Q: What chemical problem does this site pose?

A: The target, a Knr4/Smi1-like domain-containing protein, presents helices and loops in which acidic side chains lie among greasy ones. A binder has to cover the hydrophobic groups without stranding the neighbouring charges away from water.

Q: The target sequence is: MEDVIEKLRELNEPVPVPLELPEEELLVEIEEELLIGIPAEFREFLLLVSDVVYGRLEPVTVTDPHSHTYLPEVAATAWDLGVPRELIPLCEDDGSYYCVAEDGEVVLWADGDLTDESWDSVWVWARDVWLES

The starting antibody Fv is: VH: QVQLQESGPGLVKPSETLSLTCTVSGGSTSSSIVLYTWIRQSPGKGLEWIGHILNDGRRKYNPSLKSRLTISIDTSKTQFSLKLSSVTAADTAIYYCVRLTAPSFTEIWGQGTMVTVSS VL: DIQMTQSPSSLSASVGDRVTITCQASQDIGFNLNWYQQKPGKAPKLLIYDASRLMTGVPSRFSGSGSGTDFTFTISSLQPEDIATYFCQHLTIRGAAFGGGTKVEIK

Computed backbone of the complex, before any changes:
Amino acid sequence: MEDVIEKLRELNEPVPVPLELPEEELLVEIEEELLIGIPAEFREFLLLVSDVVYGRLEPVTVTDPHSHTYLPEVAATAWDLGVPRELIPLCEDDGSYYCVAEDGEVVLWADGDLTDESWDSVWVWARDVWLES
Amino acid sequence: QVQLQESGPGLVKPSETLSLTCTVSGGSTSSSIVLYTWIRQSPGKGLEWIGHILNDGRRKYNPSLKSRLTISIDTSKTQFSLKLSSVTAADTAIYYCVRLTAPSFTEIWGQGTMVTVSS
Amino acid sequence: DIQMTQSPSSLSASVGDRVTITCQASQDIGFNLNWYQQKPGKAPKLLIYDASRLMTGVPSRFSGSGSGTDFTFTISSLQPEDIATYFCQHLTIRGAAFGGGTKVEIK
């Protein structure tokens, strides 16, 4: 996990307007708005690396309500398309959604249904999917 | 199955404290967000959210009632309560207790209890 | 403080008619809007949550749409058992508010 964080920090791409990391209070506000609890490892991911820009994938962010990656808006869209309400979107990818389950597992929703693909945590997903994108 | 039942006096004198209890029977859940809610309905105002308390103790109150309002829940989550101080005739209503479990959105209502504020 | 403005306050329609009720929030509430049905002498019953998601067992003639500030509830073909008052509700962990209600009658 620390290796993934260090790698993401190294690979973070310069952008004209840098993204910002949230504070814990903002994550509580997101949970209150969405009526859903953010799993512990996903909370850690948001606190530590949600400001990183890397590769093709753009994971959700929480600090800019106008961003296309803004978690409440990504979640509203995903749930309206049929992603189960119990799953929190981690990353949209060409109409598919990587999502975090209550137990912290990452799953892939594609073509209107859950696939068989899974990752034990957001950190495994970041290592095996995001960093390889 | 989960069931909710309101209890308390049906008649309260002006300026006194309205006190109601909701008894929750059936299972509880520790894995979901749970809102324990009071809602009232009066002839002149329709449905009015009074406030709620979460299973973790966080409280939110209707701003118009906040200064007179206390909502509490016991540690076993089998009872939660409403206290509304300094009541007037405007507080005459049917009072409902409600439990919402999220994110699955299971919502259970009590039958409602009529409370009249009259001298 | 979020206020919900619901219209119309009442309507009368024939069996089989399409019925539309609107609800407007005083500020952007995303999709955090519910629709309730209340028959006389009964507690309200939740029909739709998250603006558009039907509760289990709710007939498919009921639907909801909208996001942000403007929301619509539709009965595609009014049935006699749909005589009720309908309410919208904004709900989050931070609080809730109801619309004023719409009384639906059969003419």

How should I read the answers?

A: Every structure, and every verdict on whether binding rises, falls or holds, is computed rather than measured. Numbering runs sequentially along each chain, not by an antibody scheme. Binder residues are marked VH or VL.

Q: Does VH P103A make this a weaker binder?

A: Yes, it is predicted to be much weaker. In CDR-H3, the proline rests against target I36, R85 and E86; with alanine, no reliable bound structure emerges. The ring probably both supplies contact surface and restrains the loop. The starting sequence remains the working design.

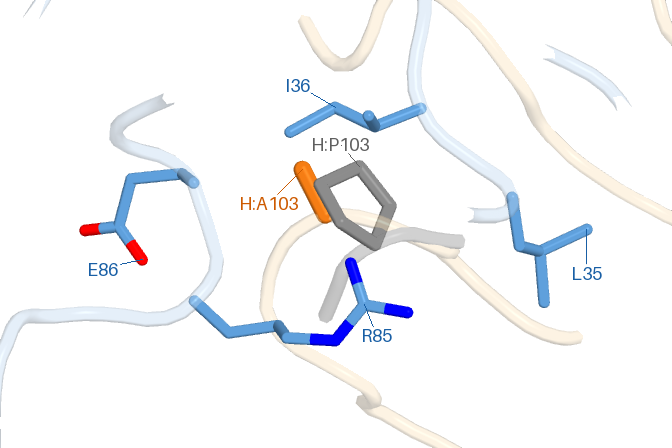
VH P103A near target L35, I36, R85 and E86, with the old side chain gray, the new one orange and target residues blue. The close-ups each come from a single predicted structure, whose polar contacts are dashed; the text follows the consensus of the predictions, so the two can differ.

Q: Do VL F31L and VL D50K together help or hurt?

A: They hurt the prediction badly. VL F31 in CDR-L1 covers target L34, A76 and W79, while VL D50 in CDR-L2 forms a salt bridge with target R85. The variant cannot be placed with confidence. Leucine offers no aromatic face, and lysine would put like charges together, but either edit could be responsible.

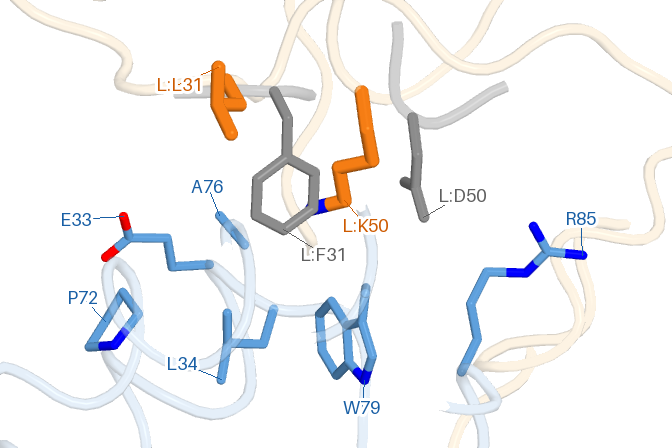
VL F31L and D50K with target L34, A76, W79 and R85.

Q: If VH I33L and VL F31Y were made, would binding suffer?

A: Yes, predicted binding would suffer. VH I33 in CDR-H1 lies against target L35 and I36. Leucine shifts its branch point, while tyrosine adds a hydroxyl to the ring at VL 31. The resulting pose is uncertain. Both spots may be sensitive to shape, though the pair cannot be disentangled.

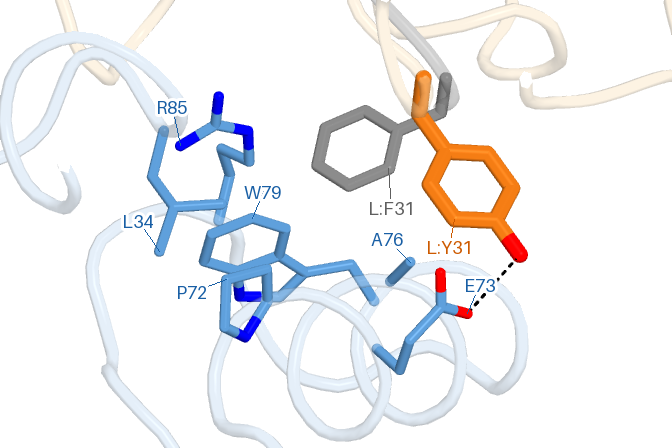
VL F31Y with target L34, P72, A76 and W79.

Q: With VL G30R, does the binder become less sticky?

A: No, it is expected to become far stickier. The CDR-L1 glycine has no lasting contact, whereas arginine forms a salt bridge with target E33 and leans on target P72. Its long, positively charged side chain seems to recruit an acid without giving up an existing side-chain contact. This variant becomes the working design.

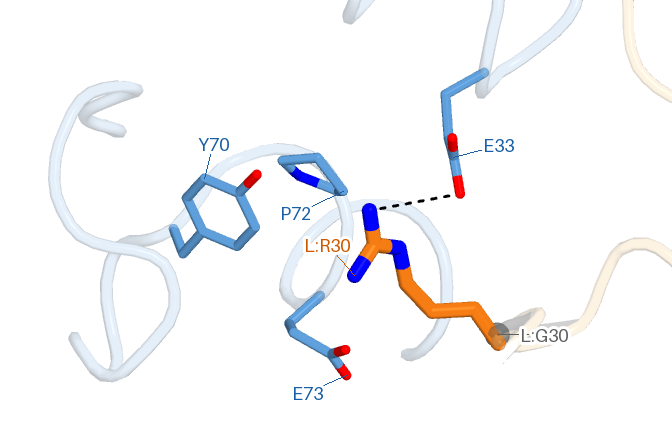
VL G30R with target E33, Y70, P72 and E73.

Q: How do VH I33S and VH L35Y alter recognition?

A: Modelled recognition worsens sharply. Serine removes the hydrocarbon that meets target L35 and I36. Tyrosine adds bulk in CDR-H1 where VH L35 only grazes the target's own L35. No dependable pose results, and lost cover, crowding or both could be the cause.

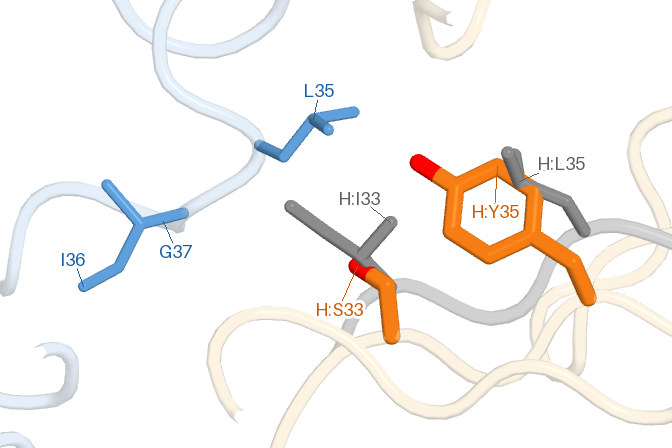
VH I33S and L35Y with target L35, I36 and G37.

Q: Does VL R94L weaken binding?

A: Yes, the prediction is weaker. This CDR-L3 arginine lies along target E32, forms a salt bridge with it and hydrogen-bonds to the backbone of target E29. Leucine merely brushes E32. VL L91 gains contact with target L35, but that apparently cannot replace the polar interactions.

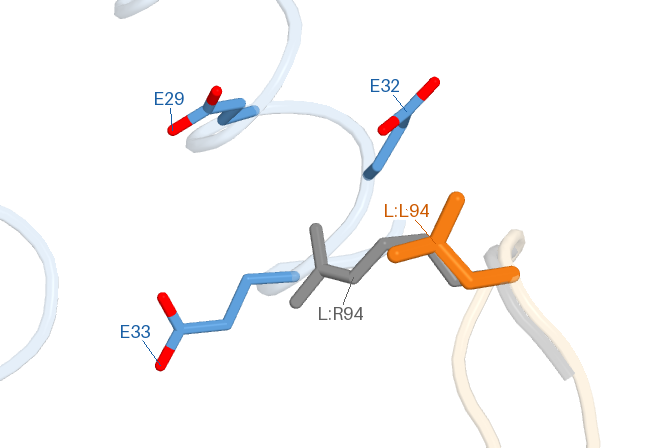
VL R94L with target E29, E32 and E33.

Q: Does VH L35E help or hurt?

A: It hurts, by a wide computed margin. The leucine's glancing contact with target L35 disappears, which seems too little to explain the drop. The leucine may support the surrounding loops, a job poorly suited to a charged side chain.

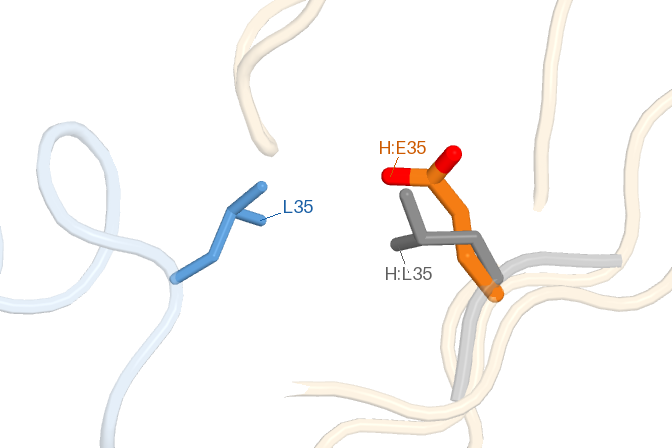
VH L35E with target L35.

Q: Would binding suffer with VH T101I and VH A102G?

A: No, predicted binding would improve. In CDR-H3, position 101 has no persistent target contact either way, and glycine retains only a trace of the alanine's contact with target L35. VH P103 loses its packing against target I36 and R85, while VL T92 gains contact with target E33. These shifts do not clearly explain the gain; the loop may settle differently. Both edits join the working design, with neither credited alone.

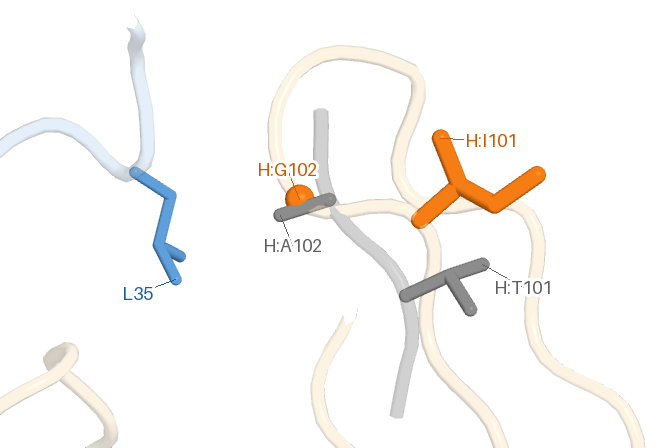
VH A102G and T101I with target L35.

Q: Is the VH P103S variant less sticky?

A: Yes, far less in the prediction. The proline now sits against target E86. Serine keeps that contact, reaches target I36 and makes a backbone hydrogen bond with target L35. VH S32 also bonds to the backbone of target G37, although VL R94 loses its packing against target E32. As with alanine, the missing ring may matter most: added contacts need not repay a floppier loop.

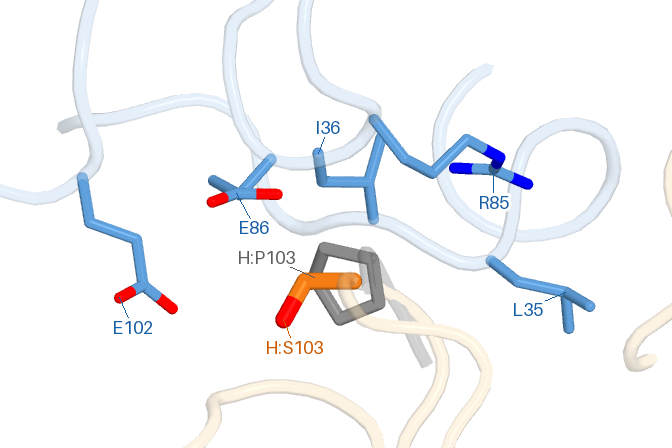
VH P103S with target L35, I36, R85, E86 and E102.

Q: How does VH F105V alter recognition?

A: It worsens greatly in the model. This CDR-H3 phenylalanine touches both target L35 and R85, and with valine the binder finds no convincing placement. Valine is hydrophobic too, but presumably too short to span the two.

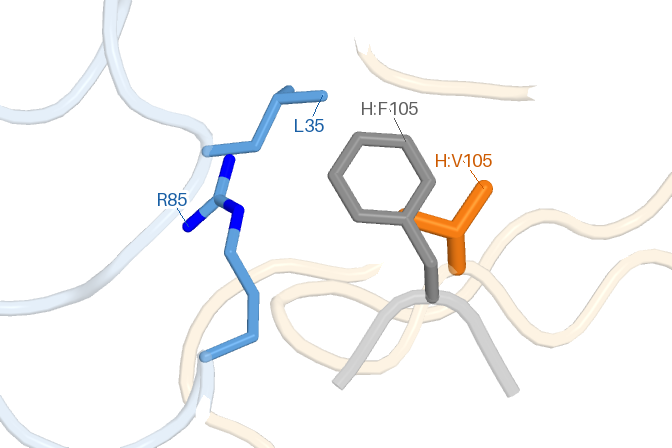
VH F105V with target L35 and R85.

Q: Do VH S30T and VL N32V make a weaker binder?

A: Not weaker; it is predicted to be stronger. VH position 30, in CDR-H1, stays out of regular contact. In CDR-L1, the asparagine's hydrogen bond to the backbone of target E33 gives way to valine's light touch on target E33 and L34. Valine may suit that greasy neighbourhood, but the contacts offer no clear explanation and neither edit is isolated. The working design takes both.

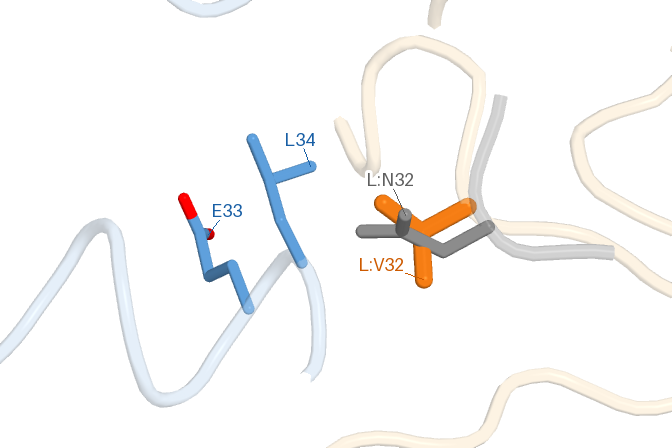
VL N32V with target E33 and L34.

Q: Do VH P103S and VL R94D help or hurt?

A: They hurt predicted binding. The proline's backbone hydrogen bond to target R85 is lost; serine bonds instead to target E102 and the L35 backbone, still touching E86. VH G102 picks up a bond to target R85, and VL L91 replaces VH F105 against target L35. Aspartate loses the arginine's hold on target E32, plausibly through charge repulsion. Either edit could contribute.

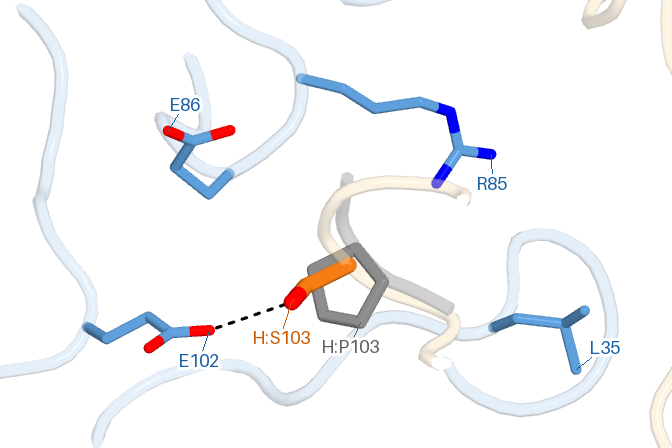
VH P103S with target L35, R85, E86 and E102.

Q: If VH P103S came with VL R53N, would binding suffer?

A: Yes, it is expected to suffer. Serine again bonds to target L35 and E102, this time giving up both R85 and E86. The CDR-L2 arginine lies against target W79 and hydrogen-bonds to its backbone, whereas the shorter asparagine only skims W79 and D80. VL L91 again reaches target L35. Lost reach may matter, but its cost cannot be separated from the proline's.

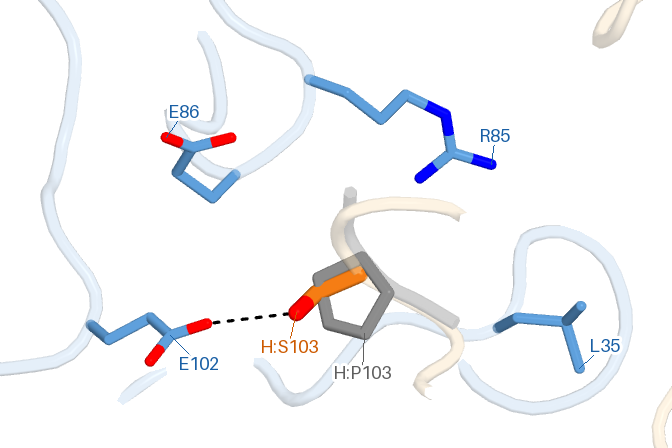
VH P103S with target L35, R85, E86 and E102.

Q: Does VL M55Q make the binder less sticky?

A: No, it is predicted to be about equally sticky. Neither side chain at this CDR-L2 position engages the target consistently, so the added polarity probably goes unnoticed. The working design keeps methionine.

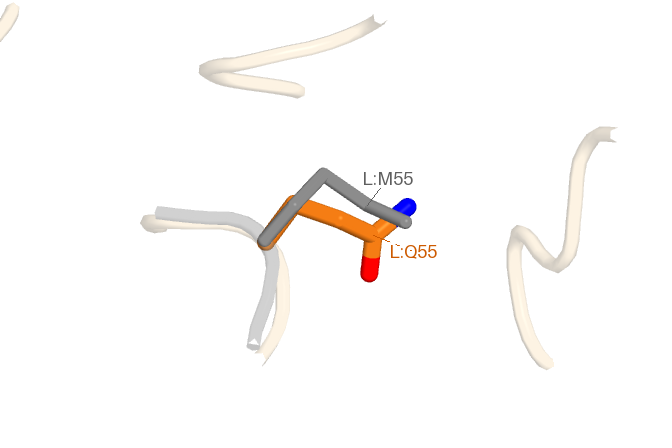
VL M55Q, with no target residue close enough to be drawn.

Q: How does VH S31K alter recognition?

A: Computed recognition is essentially unchanged. Serine and lysine in CDR-H1 both only graze target E102, and no salt bridge forms. A nearby opposite charge apparently achieves little without suitable geometry. The serine stays.

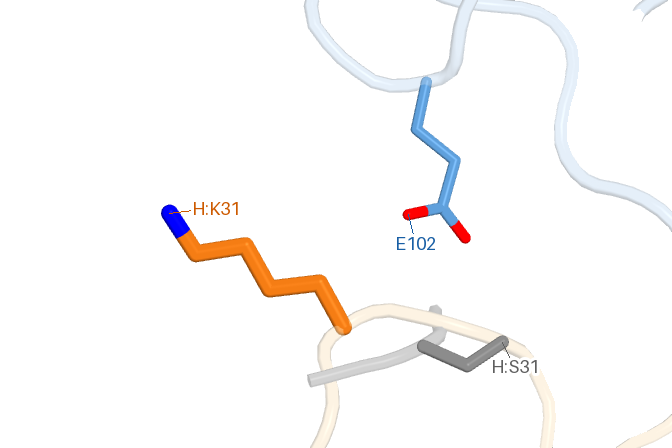
VH S31K with target E102.

Q: Which design comes out best overall?

A: The one carrying VH S30T, T101I and A102G with VL G30R and N32V. It is predicted to bind far better than the start, with a confidently modelled interface.

Its sequence is: VH: QVQLQESGPGLVKPSETLSLTCTVSGGSTTSSIVLYTWIRQSPGKGLEWIGHILNDGRRKYNPSLKSRLTISIDTSKTQFSLKLSSVTAADTAIYYCVRLIGPSFTEIWGQGTMVTVSS VL: DIQMTQSPSSLSASVGDRVTITCQASQDIRFVLNWYQQKPGKAPKLLIYDASRLMTGVPSRFSGSGSGTDFTFTISSLQPEDIATYFCQHLTIRGAAFGGGTKVEIK

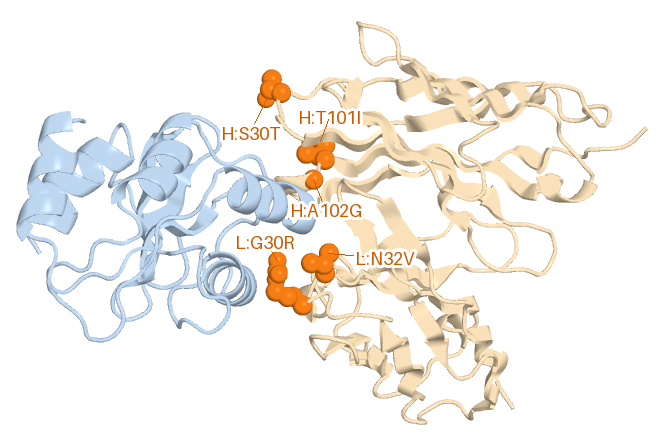
The final complex, with the target pale blue, the binder pale orange and side chains that differ from the start as orange spheres.

Q: What does this target want from a binder?

A: The predictions favor hydrophobic cover flanked by well-placed charges. VH F105 supplies a large ring against target L35 and R85, and VH P103 a rigid turn beside target E86. VH I33 covers target L35 and I36, and VL F31 covers target L34, A76 and W79, though both are changed only in paired edits.

Arginines at VL 30 and VL 94 suit target E33 and E32. The model also pairs VH R58 with target E32, VL D50 with target R85, VL R53 with target W79, and the VL I93 backbone with that of target E32. It favors VH I101 with G102, and VH T30 with VL V32, as pairs.

The predictions argue against replacing the proline, shrinking VH F105, putting an acid at VH 35 or stripping the positive charge from VL 94. Extra hydrogen bonds, or a charge merely near its opposite, do not guarantee better predicted binding.